Researcher: What are we starting from? The target is a Streptomyces glycohydrolase toxin TNT-related protein: MRLWRRRKRQERPAGGAEVWDRFGSPLGRFAHPKGTPFAQRSLPPTHLKCGYHVYSWIRPWSPEDVERYGVIQSGKVAPWFGQPGGGTQFMLPEGISVQWLIDRGYIREEPVR

The binder is an antibody Fv: VH: QITLKESGPTLVKPTQTLTLTCTFSGFSLSDDGSSVSWIRQPPGKALEWLASISWNDKKRNNPSLKSRLTVTKDTSKNQVVLTMTNMDPVDTATYYCARLIPHPPIDSWAFVWGQGTLVTVSS VL: DIQMTQSPSSLSTSVGDRVTITCRASQGISKFLAWYQQKPGKAPKLLIYAADYLESGVASRFSGSGSGTDFTFTISSLQPEDVATYFCQQLYDLPYTFGQGTKLEIK

The two are predicted to dock like this:
Amino acid sequence: MRLWRRRKRQERPAGGAEVWDRFGSPLGRFAHPKGTPFAQRSLPPTHLKCGYHVYSWIRPWSPEDVERYGVIQSGKVAPWFGQPGGGTQFMLPEGISVQWLIDRGYIREEPVR
Amino acid sequence: QITLKESGPTLVKPTQTLTLTCTFSGFSLSDDGSSVSWIRQPPGKALEWLASISWNDKKRNNPSLKSRLTVTKDTSKNQVVLTMTNMDPVDTATYYCARLIPHPPIDSWAFVWGQGTLVTVSS
Amino acid sequence: DIQMTQSPSSLSTSVGDRVTITCRASQGISKFLAWYQQKPGKAPKLLIYAADYLESGVASRFSGSGSGTDFTFTISSLQPEDVATYFCQQLYDLPYTFGQGTKLEIK
């Protein structure tokens, strides 16, 4: 397991209040619940410099979206880069990135502060 | 090291069904986020993505070919199988299987390719 | 479907020259673009992913740039082993699509 060990459950029926954050560009497929401690993400320490982004869900990932595009999964991050891991990580379906979600109005980037 | 190898017939008659097998090593379709795609390249033409199957059995296909394509997997054998019905001479191409993988430094993705197999469709 | 258009379709130049190949997407794809090298009879080999990241083990003379709709692939100093066809590919939305390729030759 390079990034995490096992899918824990599928995500999610409703939007509105769920907030994700990410250290990294919107080109990726992974995010965390906002506020996940950095050490629990198992990212290289250099990612602290790669920009920090916060995203709010505004359009829910509906059952129809699951059928059409696939399941958004969650799991516990494996240890990596000298970090303990163990934080919850979300993984987007094949063909779906954070930017794809932004462009189609599922999530909105929020101000950091 | 990740490797993928395509196997199956190299000559198929028009209207017949093509069955290709991708056998791979260095990863498993039981791994989180793993998927295998089929991609073809007609002689002298651009590559065309055909279909994929993910570790959780989610199947995707190119809408232009959707009724002709079936993709299945056997995780215990590290195999993915493409079935394509009603073959025509225009389907002559090199067929590749490829793994779509996350790229660790930025958690993006790209394809790692098999060697390809030429399938000729003629009488 | 997102169409990928490459330019030029072929290019003949000398060892040591700078080579530039462009790729244009029919709609914005952010940085979800890869560049591949394909030699005759061989599978495509990944060179650049996410528009500008060099794949491990790939020579530093290869580079990429761009975002949105316009992308550039560069070989800073052409070597004899770089004779090949080069393709871009978008990985933004299904179905994944490829440029038609640029055939690179040495004079």

Modeller: Every structure and binding outcome here is predicted, and none is measured. H: and L: mark the binder's heavy and light chains, each numbered sequentially, and unprefixed residues are the target's.

H:Ser35, H:Ser52, H:Ser54 and H:Arg60 surround Glu94 with polar contacts. In the third heavy-chain loop, H:Asp107 forms a salt bridge with Arg22. L:Lys31 and L:Phe32 rest against Leu27, while L:Tyr92 and L:Asp93 meet the helix bearing Trp100, Asp103 and Arg104.

Researcher: Would the binder hold more firmly with H:proline 102 to phenylalanine, H:aspartate 107 to glutamine and L:tyrosine 92 to proline?

Modeller: No, it is predicted to hold far less firmly. H:Pro102 has no stable contact to lose, but glutamine removes the charge facing Arg22, and proline cannot reproduce tyrosine's hydrogen bonds to Asp103 and Arg104. The mutant has no reliable pose, and no one edit can be blamed.

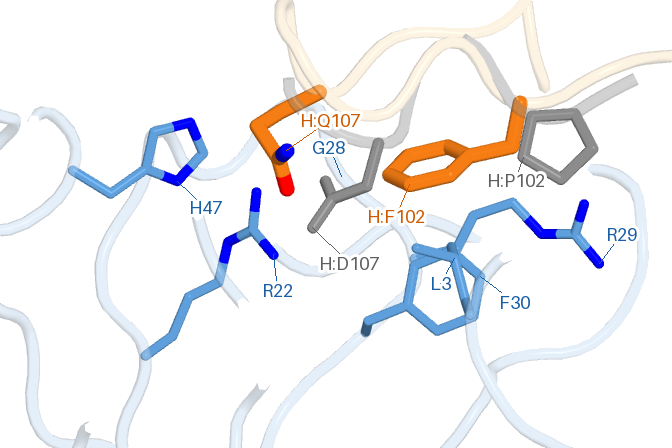
H:aspartate 107 to glutamine and H:proline 102 to phenylalanine are overlaid on the parent pose near Leu3, Arg22 and Phe30, with old side chains gray, new ones orange and target residues blue. Each close-up shows one of several predicted models, with close polar atoms joined by dashes; the discussion ignores those that don't recur across predictions.

Researcher: Does H:serine 54 to glutamate improve complementarity?

Modeller: Yes, predicted binding improves greatly, and this becomes the parent sequence. Serine hydrogen-bonds to Glu94. The longer glutamate lies against that residue, bonds to its backbone and reaches Arg29 for a salt bridge, which probably outweighs having two acids close together.

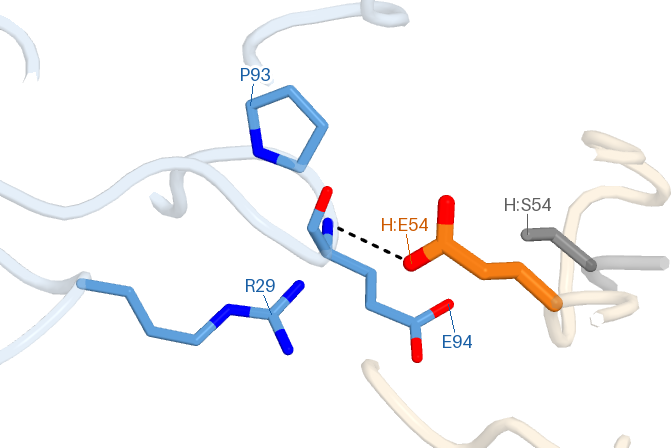
H:serine 54 to glutamate is shown with Arg29, Pro93 and Glu94.

Researcher: What do H:aspartate 32 to phenylalanine, H:lysine 58 to tyrosine and L:tyrosine 96 to serine do to the complex?

Modeller: They weaken it sharply in the prediction. In the parent sequence, H:Asp32 and H:Lys58 bond to the backbones of Leu3 and Glu67 respectively, and L:Tyr96 grazes Glu94 and Gly95. The mutant cannot be placed with confidence, so the cause is unclear.

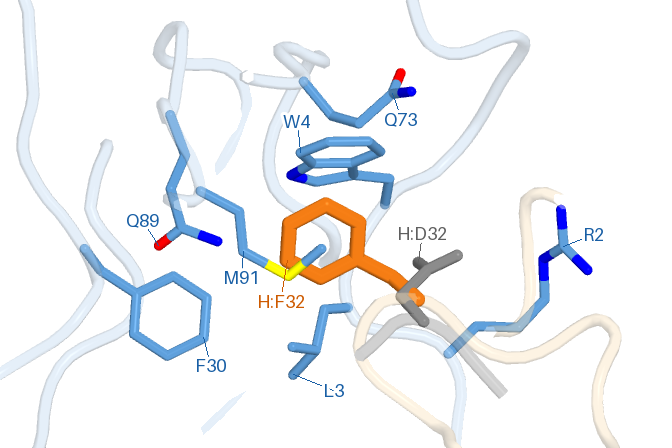
H:aspartate 32 to phenylalanine is shown with Leu3, Trp4 and Met91.

Researcher: Which way does L:tyrosine 92 to leucine push binding?

Modeller: Downward, as modelled. Tyrosine leans on Trp100 and hydrogen-bonds to Asp103 and Arg104, whereas leucine, lacking the ring and hydroxyl, only brushes Leu27. The pose shifts and H:Glu54 loses its salt bridge, suggesting that tyrosine helps orient the whole binder.

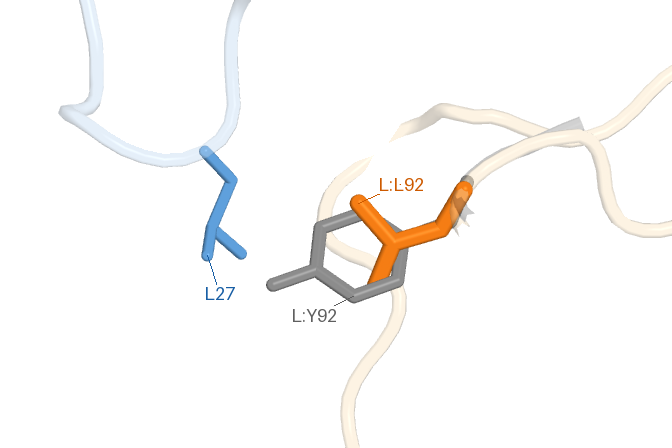
L:tyrosine 92 to leucine is shown near Leu27, with the old binder overlaid on the new pose.

Researcher: Can I order L:phenylalanine 32 to leucine without losing binding?

Modeller: Yes, binding is expected to improve, and the edit joins the parent sequence. Leucine keeps the contact with Leu27 but gives up Ser97 and Gln99. Elsewhere, H:Asp107 gains a bond to the Arg29 backbone and H:Arg60 loses one to the Glu94 backbone. A smaller hydrophobic group may fit better, though the contacts leave that open.

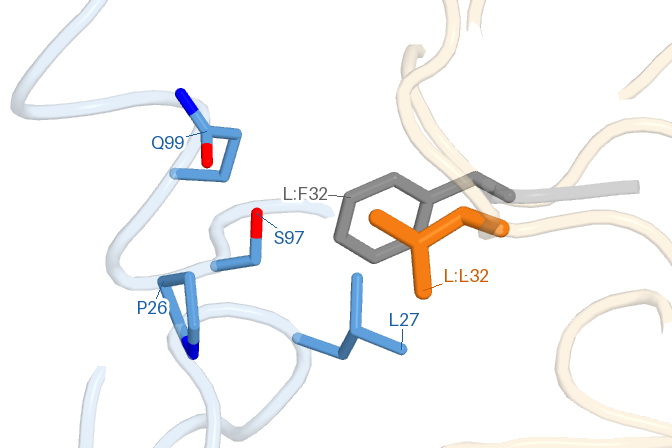
L:phenylalanine 32 to leucine is shown with Leu27, Ser97 and Gln99.

Researcher: Is affinity gained or lost with H:tryptophan 55 to phenylalanine, H:proline 104 to tyrosine and H:isoleucine 106 to glutamine?

Modeller: Predicted affinity rises, and all three carry forward. H:Phe55 keeps tryptophan's contacts with Gln73 and Met91 but drops Lys8. H:Tyr104 trades a backbone bond to His47 for packing against Pro44, His47 and Phe81, rings that suit an aromatic neighbour. H:Gln106 hydrogen-bonds to Ser25, which isoleucine only skims. Their contributions cannot be separated.

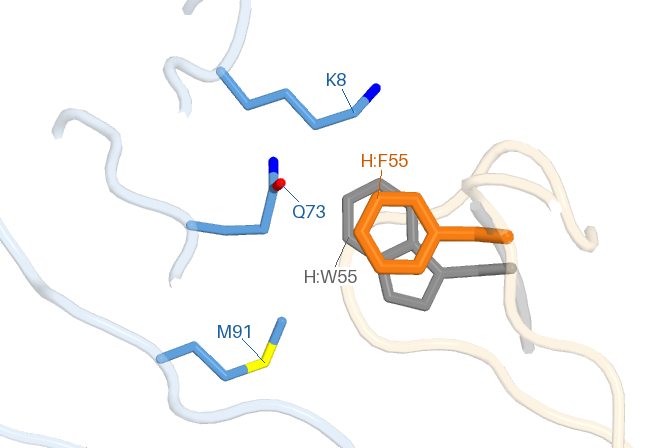
H:tryptophan 55 to phenylalanine is shown with Lys8, Gln73 and Met91.

Researcher: Would H:serine 52 to aspartate, H:aspartate 107 to leucine and L:serine 30 to aspartate give a firmer hold?

Modeller: No, the computed hold is far weaker, with no trustworthy pose. L:Ser30 is marginal to the interface, but H:Ser52 bonds to Glu94, which aspartate might repel, and leucine cannot form the Arg22 salt bridge. Either could contribute.

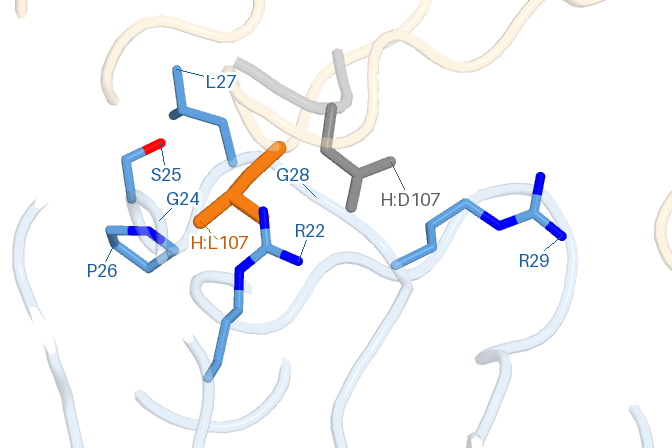
H:aspartate 107 to leucine is overlaid on the parent pose near Arg22, Gly28 and Arg29.

Researcher: Does L:aspartate 93 to histidine improve the fit?

Modeller: No, predicted binding becomes much worse. Histidine keeps the hydrogen bond to Trp100 and adds packing there, but loses the Arg104 salt bridge, and several heavy-chain contacts disappear. The negative charge seems to be what matters.

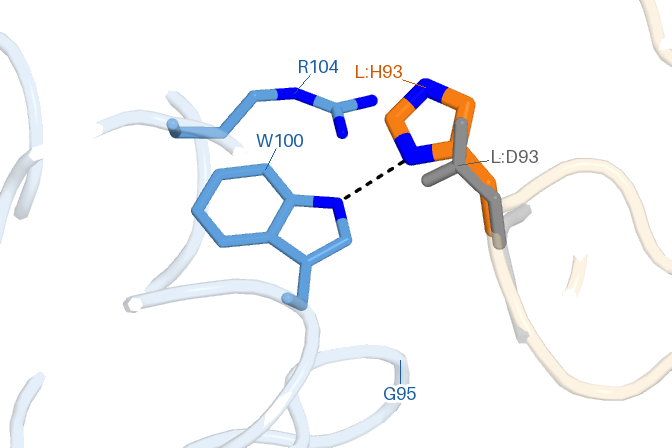
L:aspartate 93 to histidine is shown with Trp100 and Arg104.

Researcher: What does H:aspartate 107 to leucine alone do to the strength of the complex?

Modeller: It weakens the modelled complex. Aspartate pairs with Arg22 and bonds to the backbones of Arg29 and Phe30, while leucine manages only a main-chain bond with Gly28. Neighbouring H:Pro105 and H:Gln106 also lose hydrogen bonds, so the carboxylate probably anchors the loop.

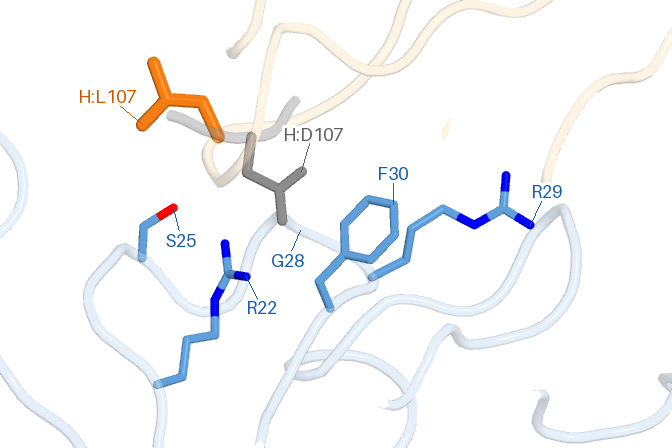
H:aspartate 107 to leucine is shown with Arg22, Gly28, Arg29 and Phe30.

Researcher: In which direction does H:phenylalanine 55 to arginine move binding?

Modeller: Predicted binding stays about where it is, and the parent sequence keeps phenylalanine. The ring touches Gln73 and Met91 while arginine finds no lasting partner, so that packing appears dispensable.

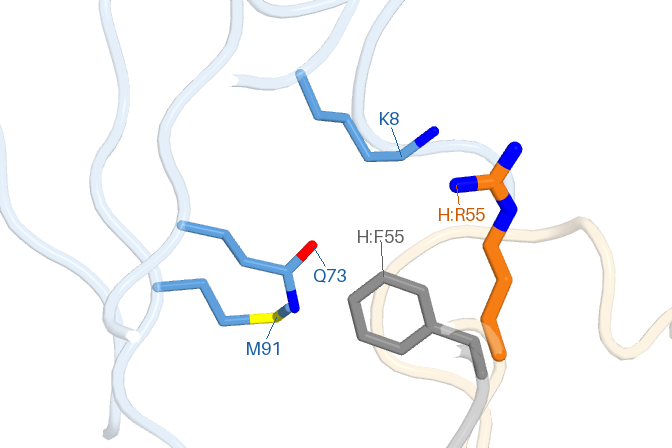
H:phenylalanine 55 to arginine is shown with Lys8, Gln73 and Met91.

Researcher: Can I safely order H:aspartate 32 to isoleucine, H:lysine 58 to arginine and H:tryptophan 109 to leucine?

Modeller: No, binding is expected to drop. H:Ile32 adds Leu3 and Met91 to the existing Trp4 contact, and H:Arg58 bonds to the backbone of Arg68 instead of Glu67. H:Leu109 loses tryptophan's packing against Arg29 and Phe30, and H:Arg60 loses its Glu94 salt bridge. Those losses may dominate, but no edit is isolated.

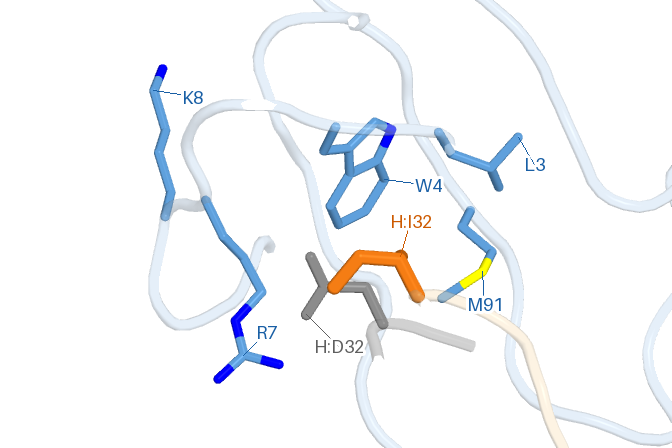
H:aspartate 32 to isoleucine is shown with Leu3, Trp4 and Met91.

Researcher: Does the mutant with L:leucine 32 to arginine gain or lose affinity?

Modeller: It loses a great deal of predicted affinity. Both side chains touch Leu27, but with arginine, H:Pro105, H:Gln106 and H:Asp107 lose hydrogen bonds. A long, charged group at this hydrophobic spot may unsettle the third heavy-chain loop.

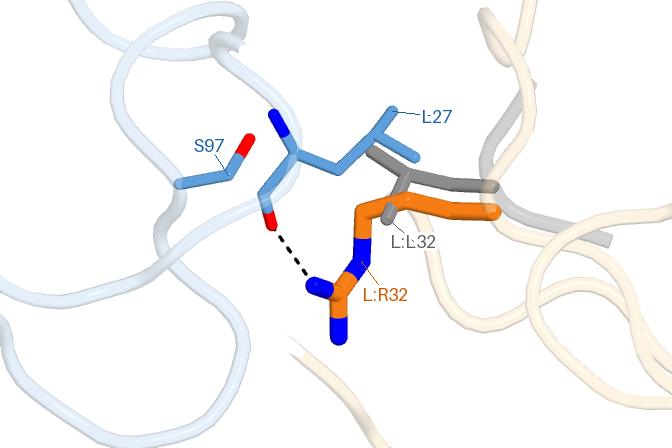
L:leucine 32 to arginine is shown with Leu27 and Ser97.

Researcher: Would the grip tighten with H:aspartate 32 to isoleucine, L:serine 30 to glycine and L:aspartate 93 to proline?

Modeller: No, it is predicted to loosen greatly, and no dependable pose emerges. H:Asp32 touches Trp4, and L:Ser30 hardly reaches the target. Removing the acid facing Arg104 is a plausible cause, as with histidine, though the other edits could contribute.

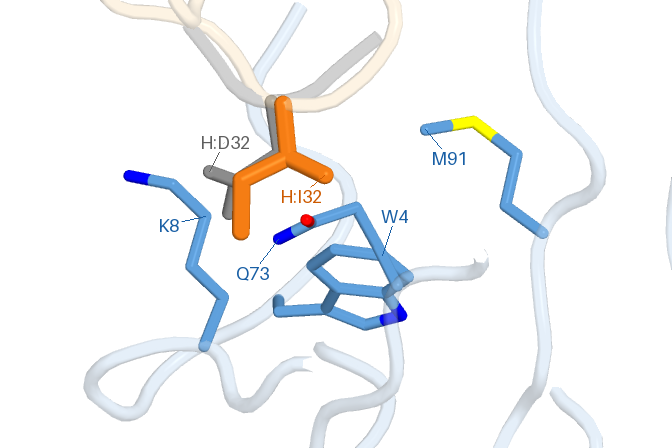
H:aspartate 32 to isoleucine is overlaid on the parent pose near Trp4, Lys8 and Met91.

Researcher: Does L:lysine 31 to tyrosine improve complementarity?

Modeller: No, computed binding worsens sharply. Tyrosine rests against Leu27 as lysine does, so the local contact explains little. H:Asp107 loses its bonds to the Arg29 and Phe30 backbones, suggesting an indirect effect.

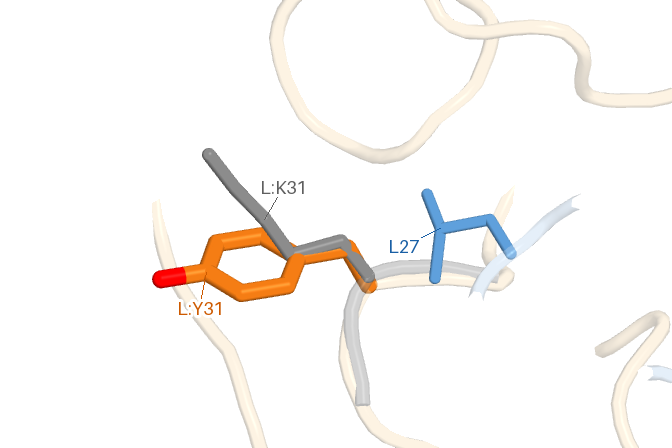
L:lysine 31 to tyrosine is shown with Leu27.

Researcher: Which design comes out best overall?

Modeller: The one carrying H:Glu54, H:Phe55, H:Tyr104, H:Gln106 and L:Leu32, predicted to bind far better than the start: VH: QITLKESGPTLVKPTQTLTLTCTFSGFSLSDDGSSVSWIRQPPGKALEWLASIEFNDKKRNNPSLKSRLTVTKDTSKNQVVLTMTNMDPVDTATYYCARLIPHYPQDSWAFVWGQGTLVTVSS VL: DIQMTQSPSSLSTSVGDRVTITCRASQGISKLLAWYQQKPGKAPKLLIYAADYLESGVASRFSGSGSGTDFTFTISSLQPEDVATYFCQQLYDLPYTFGQGTKLEIK

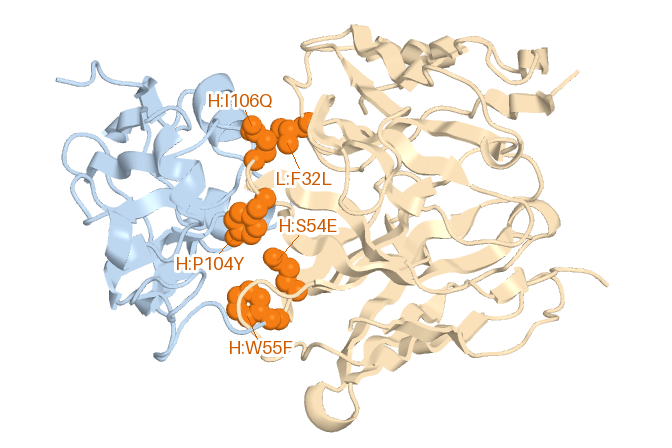
The final complex has the target pale blue, the binder pale orange and side chains that differ from the start as orange spheres.

Researcher: What does this target want from a binder?

Modeller: The predictions favor acids facing its arginines: H:Glu54 at Arg29, H:Asp107 at Arg22 and L:Asp93 at Arg104. They also favor the ring and hydroxyl of L:Tyr92 against the helix, and the compact, hydrophobic L:Leu32 beside Leu27. Aromatic H:Tyr104 and H:Trp109 and neutral, polar H:Ser52 and H:Gln106 look useful, though only combined edits support them. H:Phe55 can give way to arginine.

They argue against removing those acids, replacing L:Tyr92 with leucine, or putting L:Arg32 or L:Tyr31 beside Leu27, where an edit can keep its own contact yet cost the heavy chain its hydrogen bonds.